# Editing an antibody Fv against bacterial CutA

The target was the bacterial divalent-cation tolerance protein CutA.

Target sequence: MAEAVVAMTTTNTEREAKSLASLLVSKRCAACVQIVSKINSVYEWEGEIHSDQEYLLMIKTQEKLVDKVKNLIIENHSYEVPEFLVLPVVDSTEDYMNWICRVTK

Starting Fv: VH: QVQLVQSGAEVKKPGSSVKVSCKASGYTFTSLRINWVRQAPGQGLEWMGRINPYNGNTDYNGKFKGRVTITADKSTSTAYMELSSLRSEDTAVYYCARPSLKPRALHYWGQGTLVTVSS VL: DIVMTQTPLSLPVTPGEPASISCRSSKSFDDPLAASLIYWYLQKPGQSPQLLIYQLSLRASGVPDRFSGSGSGTDFTLKISRVEAEDVGVYYCAQDLNRRPTFGGGTKVEIK

Computed backbone of the complex, before any changes:
């Protein structure tokens, strides 16, 4: 039984977000990558609160491909410590799940 | 203020080893990788390797294959680079350097340590 | 290893005039993602290197807007629109594809 996940990462430019999304799809380790533009990321770093504009990538794939997605992001991401979080898909339609499995490997 | 302060200059004989220290301050030492880069006299920059101080994992430039060892001591916030089987062509200034959180580029550099290898 | 070849090796300049430094890679960076791993460093006389440009064209904090980076494929350029005396030093291009950084041989900018 295939299990789907949504992996998440962020970039500081739309160009990088689009390029990373294309890489993941072309390597067949993601079925779809949605890019959410102009998110505001608030965090503490080195004693200060930062507020940055970023681009959020929502990556639809199979759980078995998470390591491949993670490695591609780590190797190709412009950040030293990129965000990489994985959320389980608890429910979907059969046709959508079948499509994810067909286009990824 | 982020600072990387390196140990002093060394004169070594061929065949020996050198261990250069890099003491970090002004940030959480285990949060970012420390890189080592050398510069032979009148030459460009050459990446040697890096360490993740959190878990001790290293990546090395294969050119140095087995001669370079990079370590980190969490208790003193200090990274070390040891280069063994020294040759005259290892005469260089050795830098430690750290990226920022987001760009992978090396933003913070130590002052450099001159290692001279001569008989 | 990806070789970064810089030209010229030496660049004497007159203050107030533009300067241009070229960097050519042995591997094509046609993919915009790969090109975002192109950097420029400046090493002023007697100092450690300092980051000047990251992600091909973004200026590091405190770097004046007279510095600009550009390029694609195998050809990358750093431009200084008006050289100032404080800009003397050796400029290095660099790449970090596959987490394996290499640097150009350097271009020495000096006042003539």
């Amino acid at each position: 039984m295939a299990e789907a996940v949504v992996a998440m990462t962020t970039t500081n430019t739309e160009r990088e977000a689009k390029s990373l999304a294309s890489l993941l799809v072309s390597k067949r380790c993601a079925a779809c990558v949605q890019i959410v533009s102009k998110i505001n990321s608030v965090y503490e770093w080195e004693g200060e609160i930062h507020s940055d504009q970023e681009y959020l990538l929502m990556i639809k794939t199979q759980e078995k491909l998470v390591d491949k997605v993670k490695n591609l992001i780590i190797e190709n991401h412009s950040y030293e410590v990129p965000e990489f979080l994985v959320l389980p898909v608890v429910d979907s339609t059969e046709d959508y799940m079948n499509w994810i499995c067909r286009v990824t490997k | 203020q982020v600072q990387l302060v390196q140990s002093g200059a060394e004169v070594k004989k061929p065949g020996s080893s050198v261990k250069v220290s890099c003491k970090a301050s002004g940030y959480t030492f285990t949060s970012l990788r420390i890189n080592w880069v050398r510069q032979a006299p009148g030459q460009g920059l050459e990446w040697m390797g890096r360490i993740n101080p959190y878990n001790g994992n290293t990546d090395y430039n294969g050119k140095f294959k087995g001669r370079v060892t990079i370590t980190a001591d969490k208790s003193t916030s200090t990274a070390y680079m040891e280069l063994s089987s020294l040759r005259s062509e290892d005469t260089a200034v050795y830098y430690c350097a750290r990226p920022s959180l987001k760009p992978r580029a090396l933003h913070y550099w130590g002052q450099g340590t001159l290692v001279t290898v001569s008989s | 290893d990806i070789v970064m070849t810089q030209t010229p090796l030496s660049l004497p300049v007159t203050p107030g005039e533009p300067a241009s430094i070229s960097c050519r890679s042995s591997k094509s960076f046609d993919d915009p993602l790969a090109a975002s791993l192109i950097y420029w460093y400046l090493q002023k006389p007697g100092q450690s290197p300092q980051l000047l440009i990251y992600q091909l064209s973004l200026r590091a904090s405190g770097v004046p807007d007279r510095f600009s980076g550009s390029g694609s494929g195998t050809d990358f350029t750093l431009k200084i629109s008006r050289v100032e005396a404080e800009d003397v030093g050796v400029y290095y291009c660099a790449q970090d594809l596959n987490r394996r950084p290499t640097f150009g041989g350097g271009t020495k900018v000096e006042i003539k």

Numbering runs sequentially along each chain. Antibody residues carry VH or VL, and unprefixed residues are the target's.

The starting Fv sat with CDR-H3 along CutA's Tyr79–Val81 loop, where VH Leu101 and VH Lys102 made backbone hydrogen bonds. Salt bridges joined VH Lys102 to Asp52 and Glu54, VH Arg98 to Glu46, and both VH Arg33 and VL Arg99 to Glu80. CDR-H1 rested against Trp45, and VL Leu33 lay on the helical surface around Leu20 and Leu23.

All structures and binding effects here are computed from a model's assessment of the interface, not measured.

## Round 1: VH Pro99Glu

For mutant VH Pro99Glu, predicted binding was greatly diminished against the starting design, and no reliable pose emerged. This CDR-H3 proline had rested against Glu80. Glutamate plausibly repelled that acid and removed a constraint on the loop's backbone.

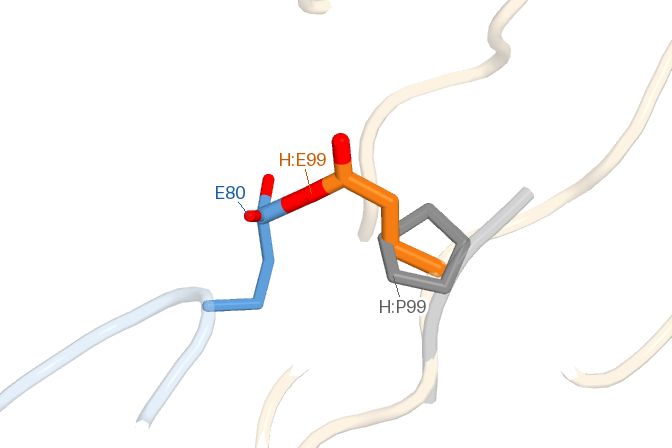
VH Pro99Glu beside Glu80, with the old side chain gray, the new one orange and target residues blue. These views use one predicted model apiece and draw its polar contacts as dashes; the description keeps to bonds found in a majority of the models.

## Round 2: VH Tyr27His/Pro99Asn

Looking at VH Tyr27His/Pro99Asn, the predicted verdict was strongly unfavorable. The original side chains had leaned on Glu46 and Glu80, respectively, and the mutant could not be placed confidently. Asparagine is uncharged, so losing the proline may itself matter, though the histidine confounded that reading.

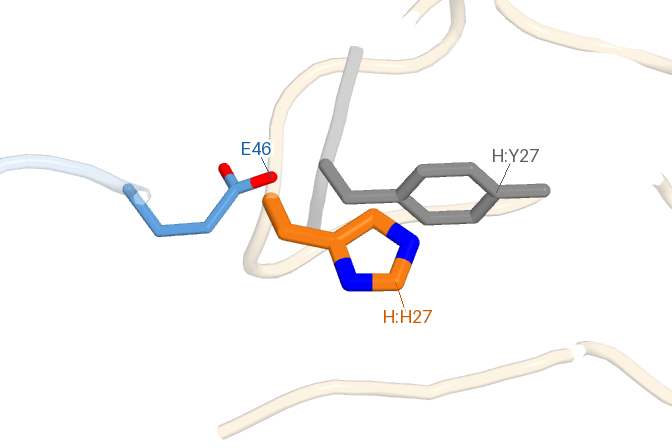
VH Tyr27His beside Glu46.

## Round 3: VL Ser36Asn

VL Ser36Asn probably improved binding, according to the model, and was carried forward. The CDR-L1 serine had grazed Ser78, while asparagine also reached Glu16. A longer polar side chain may suit this polar patch, but such faint contacts hardly explained the gain, especially as VH Arg104 and VL Arg99 lost some of theirs.

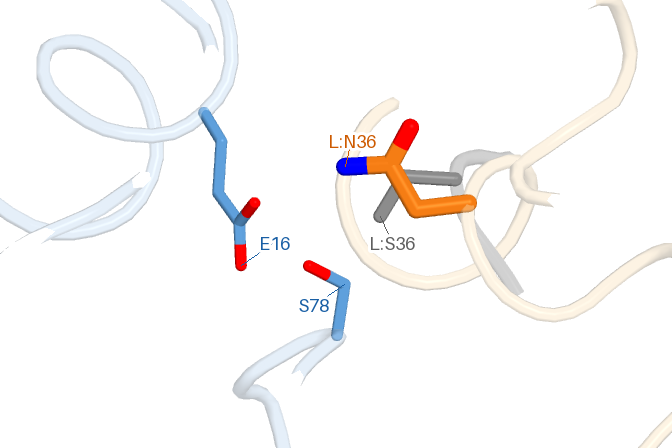
VL Ser36Asn with Glu16 and Ser78.

## Round 4: VH Arg33Met/Pro99Phe

There was reason to expect weaker binding from VH Arg33Met/Pro99Phe than from the best design so far. Both original residues had contacted Glu80, and methionine could not replace arginine's salt bridge. No dependable pose remained to help apportion the loss.

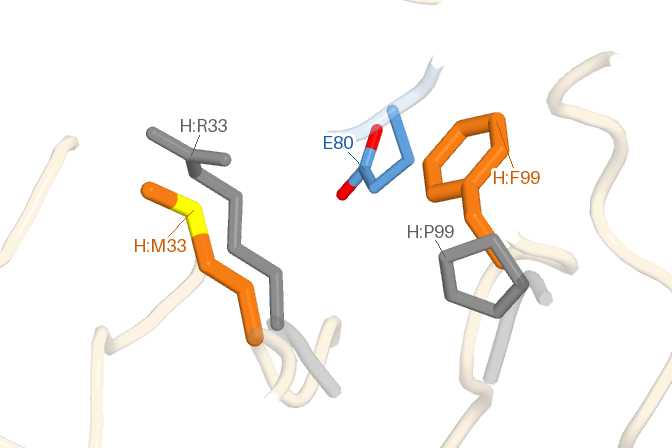
VH Arg33Met and VH Pro99Phe around Glu80.

## Round 5: VH Leu32Ile

For mutant VH Leu32Ile, predicted binding was preserved. Isoleucine kept the CDR-H1 contact with Trp45 and added one with Glu80. Either hydrophobic isomer apparently served, and the edit was not retained in this round.

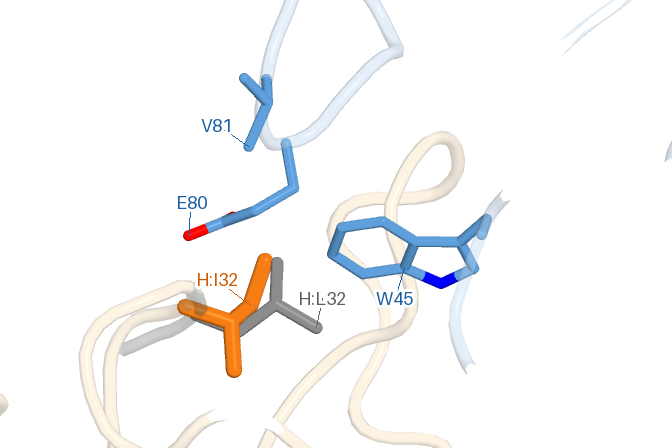
VH Leu32Ile with Trp45, Glu80 and Val81.

## Round 6: VL Arg99Asn

Looking at VL Arg99Asn, the computed verdict was unfavorable. The CDR-L3 arginine had formed a salt bridge with Glu80, whereas the shorter, neutral asparagine only brushed Ile74. Losing the charge pair was the likely cost.

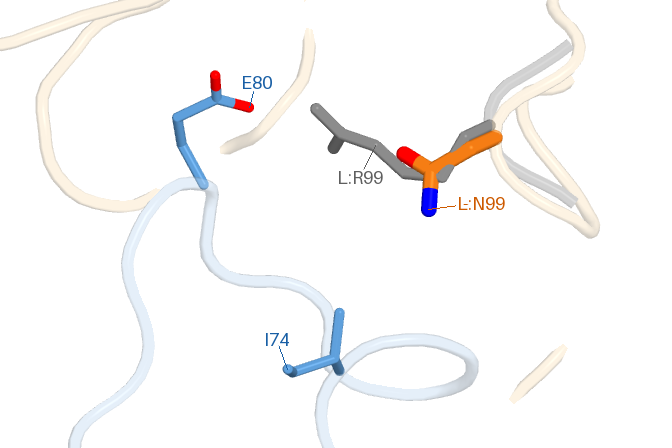
VL Arg99Asn with Ile74 and Glu80.

## Round 7: VH Lys102Leu

VH Lys102Leu probably impaired binding severely, as modelled, and left no trustworthy pose. Lysine had lain against Tyr43 and Tyr79 while pairing with Asp52 and Glu54. Leucine offered hydrocarbon for the rings but, presumably crucially, no charge for the acids.

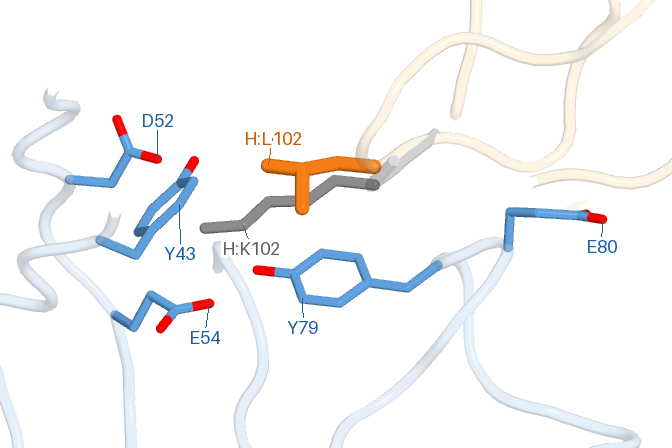
VH Lys102Leu among Tyr43, Asp52, Glu54, Tyr79 and Glu80.

## Round 8: VH Arg98His/Leu101Lys, VL Asn36Thr

There was reason to expect far weaker binding from VH Arg98His/Leu101Lys with VL Asn36Thr. The model found no convincing placement. The edits removed Glu46's arginine partner, put a charge where leucine had met Trp45 and Val81, and shortened the side chain near Glu16. Any of them could have contributed.

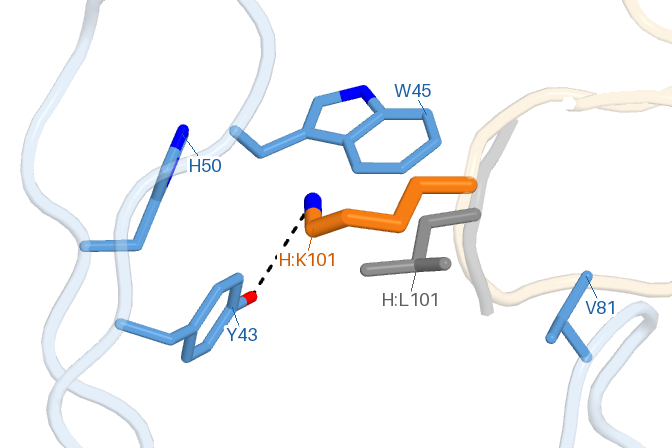
VH Leu101Lys with Tyr43, Trp45, His50 and Val81.

## Round 9: VH Leu32Ile, VL Arg99Gly

For the mutant combining VH Leu32Ile and VL Arg99Gly, predicted binding was diminished. Isoleucine again touched Trp45 and Glu80, but glycine made no lasting contact. Since the isoleucine alone had been neutral, the missing Glu80 salt bridge was the likelier cause.

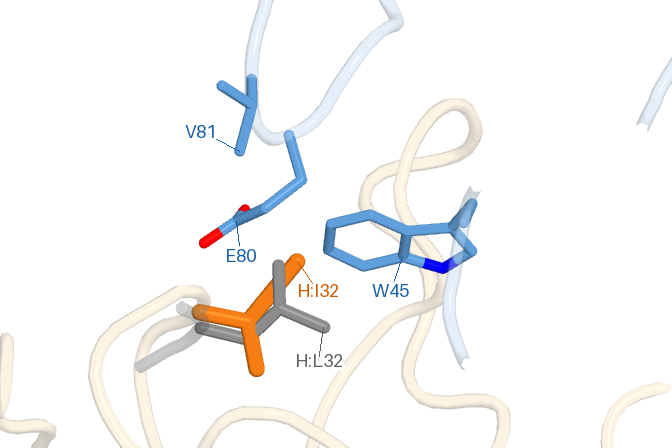
VH Leu32Ile beside Trp45, Glu80 and Val81.

## Round 10: VH Pro99Tyr, VL Arg99Tyr

Looking at VH Pro99Tyr with VL Arg99Tyr, the predicted verdict was strongly unfavorable. Two Glu80 partners, one packing and one charged, became bulky aromatics, and the pose became uncertain. Replacements at each position had already hurt separately.

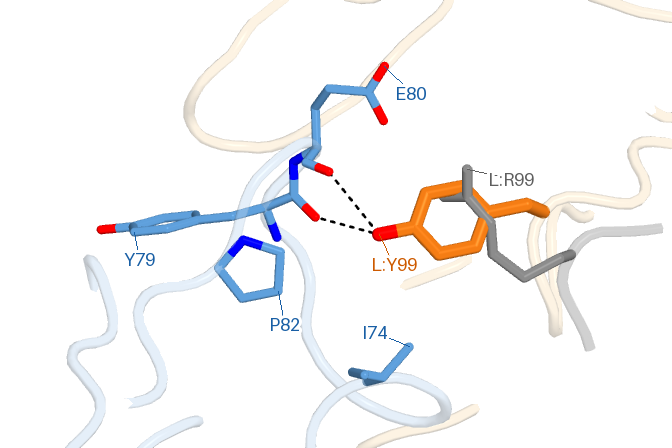
VL Arg99Tyr with Ile74, Tyr79, Glu80 and Pro82.

## Round 11: VH Lys102Arg

VH Lys102Arg probably made no real difference to modelled binding, and was not kept. Arginine retained both salt bridges and both tyrosine contacts, though the backbone bond to Tyr79 disappeared. Set beside the leucine result, this suggested that the site needed a long, positive side chain.

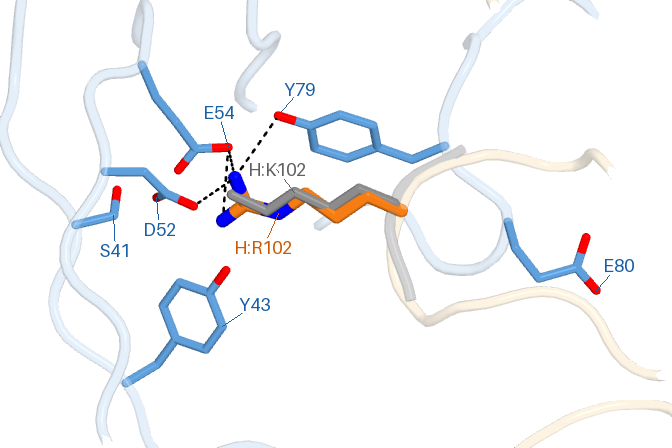
VH Lys102Arg with Ser41, Tyr43, Asp52, Glu54, Tyr79 and Glu80.

## Round 12: VH Arg33Ser/Pro99Tyr

There was reason to expect weaker binding from VH Arg33Ser/Pro99Tyr. Tyrosine still lay against Glu80, so a ring could fit in this context, but serine lost arginine's salt bridge. VH Lys102 also released Asp52, and VH Leu101 lost its backbone bond to Val81, hinting at a disturbed CDR-H3.

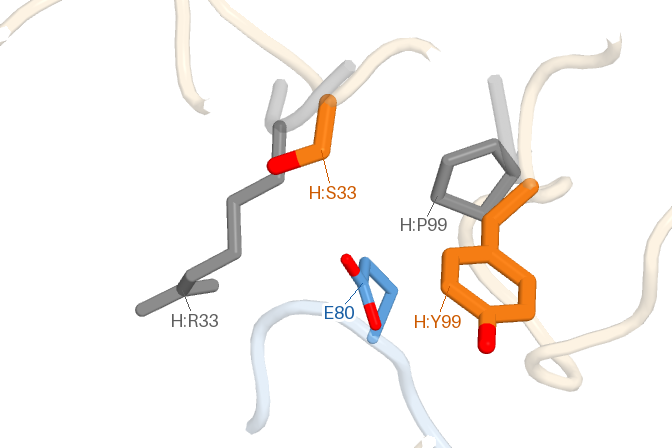
VH Arg33Ser and VH Pro99Tyr around Glu80.

## Round 13: VH Leu101Met, VL Leu37Trp

For the mutant combining VH Leu101Met and VL Leu37Trp, predicted binding was enhanced, and both edits were carried forward. Methionine kept leucine's backbone bonds and its contacts with Trp45 and Val81, while also reaching Tyr43. In CDR-L1, tryptophan settled against Asn76 and Ser78, where leucine had only skimmed His77 and Ser78. VL Asn36 gained a hydrogen bond to the Asn76 backbone. Fuller packing at either site could explain the gain.

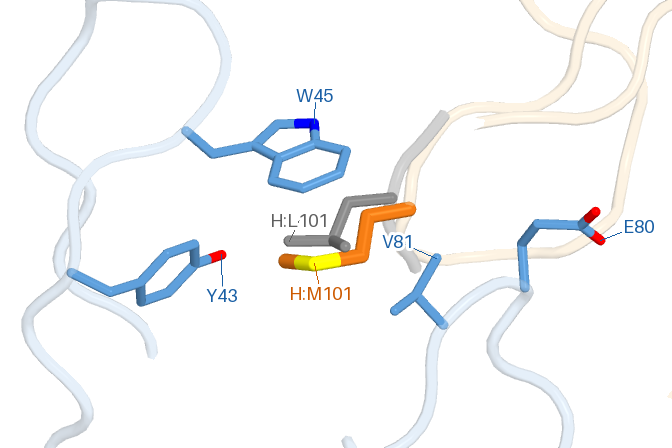
VH Leu101Met with Tyr43, Trp45, Glu80 and Val81.

## Round 14: VL Ala35Ile/Tyr54Trp

Looking at VL Ala35Ile/Tyr54Trp, the computed verdict was favorable, giving a new best design so far. The old residues had scarcely reached Arg15 and Asn12, respectively. Isoleucine now pressed against Arg15, and the framework tryptophan covered Asn12, Ser78 and Tyr79. VL Asn36 and VL Gln55 also gained hydrogen bonds to Arg15. The larger side chains plausibly filled gaps, though neither was tested alone.

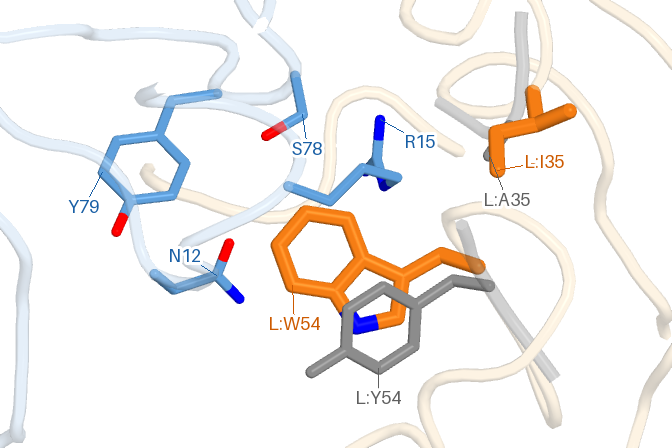
VL Ala35Ile and VL Tyr54Trp with Asn12, Arg15, Ser78 and Tyr79.

## Round 15: VL Asn36Arg

VL Asn36Arg probably impaired binding badly, by the model's estimate. Arginine gained a salt bridge with Glu16 and kept the Asn76 backbone bond, but lost asparagine's contacts with Arg15 and Ser78. Nearby VL Leu33 and VL Ile35 lost packing too. A long cation beside Arg15 may have unsettled CDR-L1, outweighing the new charge pair.

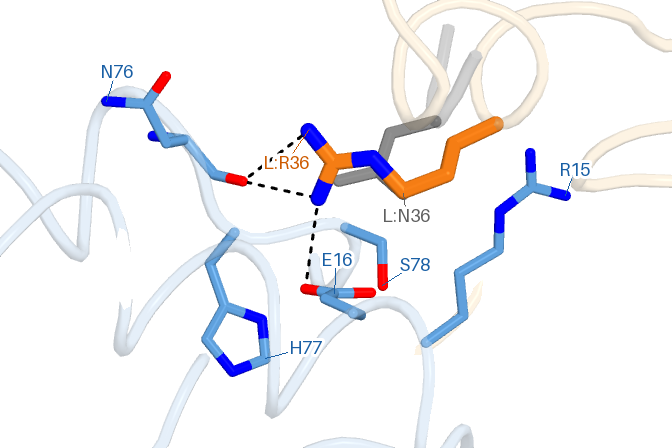
VL Asn36Arg with Arg15, Glu16, Asn76, His77 and Ser78.

## Round 16: VH Ser100Leu, VL Leu58Pro

There was reason to expect weaker binding from VH Ser100Leu with VL Leu58Pro. Leucine could not maintain the CDR-H3 serine's hydrogen bond to Trp45. In CDR-L2, proline gave up packing against Thr13 and merely grazed Asn12. Either loss might have mattered.

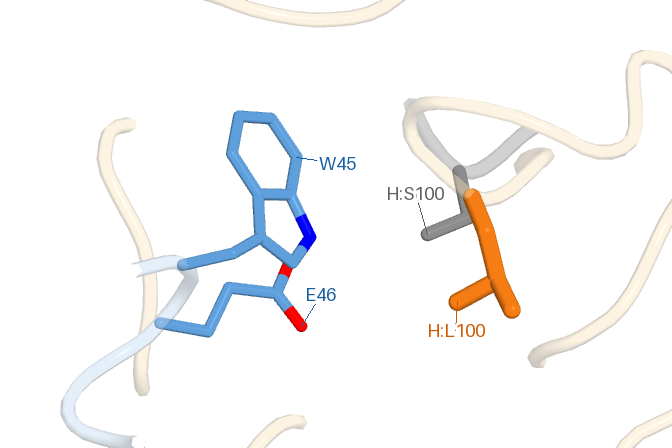
VH Ser100Leu with Trp45 and Glu46.

## Round 17: VH Ser100Asn/His107Ala, VL Trp37Phe

For the mutant combining VH Ser100Asn/His107Ala and VL Trp37Phe, predicted binding was preserved, and the edits were set aside. Asparagine maintained the Trp45 hydrogen bond, and VH position 107 had no steady contact before or after. Phenylalanine held Asn76 and added His77, suggesting that a smaller ring sufficed.

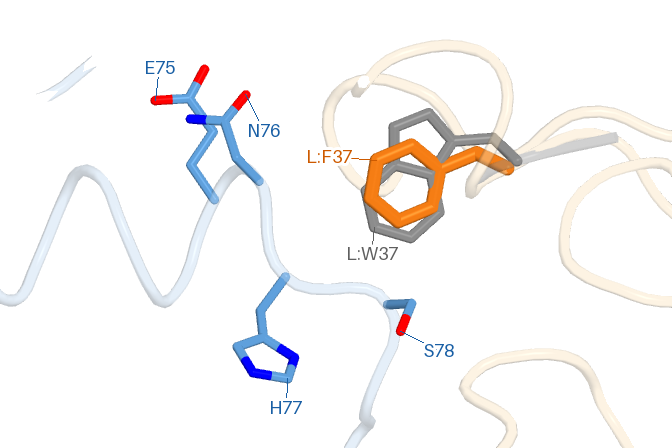
VL Trp37Phe with Glu75, Asn76, His77 and Ser78.

## Round 18: VH Leu32Ile, VL Trp37Phe/Leu56Lys

VH Leu32Ile with VL Trp37Phe/Leu56Lys probably improved modelled binding, and all three were kept. Isoleucine added Glu80 to its Trp45 contact, and phenylalanine added His77, but both had appeared in neutral rounds. VL position 56 in CDR-L2 made no steady contact as either residue. VL Asn36 gained a hydrogen bond to Glu16, as it had in round 17, so the contacts left the improvement largely unexplained.

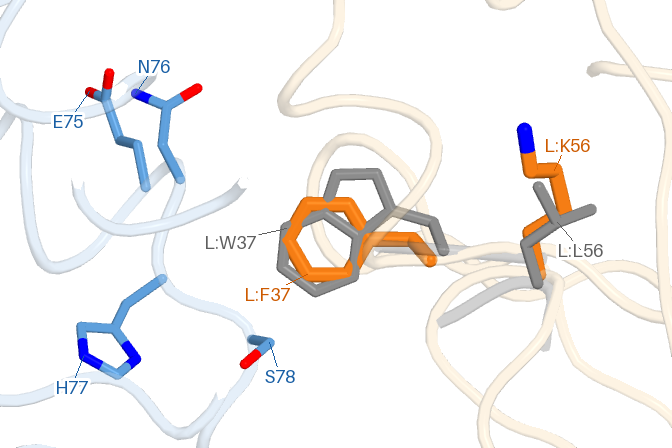
VL Trp37Phe and VL Leu56Lys, shown with Glu75, Asn76, His77 and Ser78.

## The resulting design

The overall best came from round 18 and carried VH Leu32Ile/Leu101Met and VL Ala35Ile/Ser36Asn/Leu37Phe/Tyr54Trp/Leu56Lys. Its interface was confidently modelled, and its predicted binding was far better than the start's.

Final Fv: VH: QVQLVQSGAEVKKPGSSVKVSCKASGYTFTSIRINWVRQAPGQGLEWMGRINPYNGNTDYNGKFKGRVTITADKSTSTAYMELSSLRSEDTAVYYCARPSMKPRALHYWGQGTLVTVSS VL: DIVMTQTPLSLPVTPGEPASISCRSSKSFDDPLAINFIYWYLQKPGQSPQLLIWQKSLRASGVPDRFSGSGSGTDFTLKISRVEAEDVGVYYCAQDLNRRPTFGGGTKVEIK

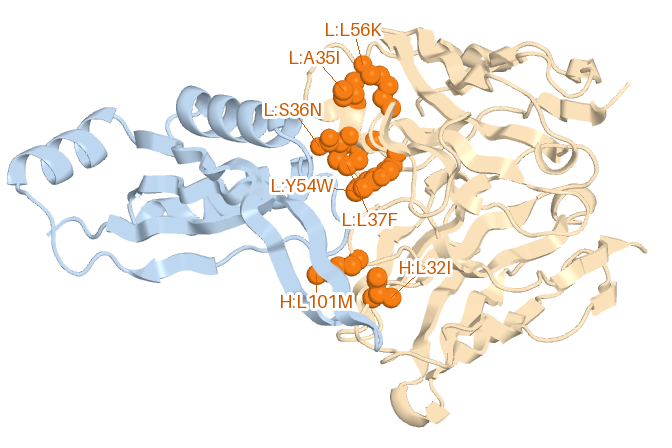
The final complex, with CutA pale blue, the Fv pale orange and changed side chains as orange spheres.

## What CutA wants from a binder

The predictions favored positive charge facing CutA's acids: lysine or arginine at VH 102 for Asp52 and Glu54, and arginine at VL 99 for Glu80. The salt bridges from VH Arg33 and VH Arg98 also looked worth keeping, though those residues were only changed in combinations. Every design that replaced VH Pro99 fared worse.

Around that core, the predictions favored hydrophobic side chains at VH 32 and VH 101 against Trp45, and a small hydrogen-bonding one at VH 100. On the light chain they favored asparagine at VL 36 and, with credit shared among edits, isoleucine at VL 35 and aromatics at VL 37 and VL 54, covering Asn12, Arg15 and the Asn76–Tyr79 stretch.

They argued against stripping charge from the salt bridges, putting an acid at VH 99 beside Glu80, or pushing arginine into VL 36 beside Arg15.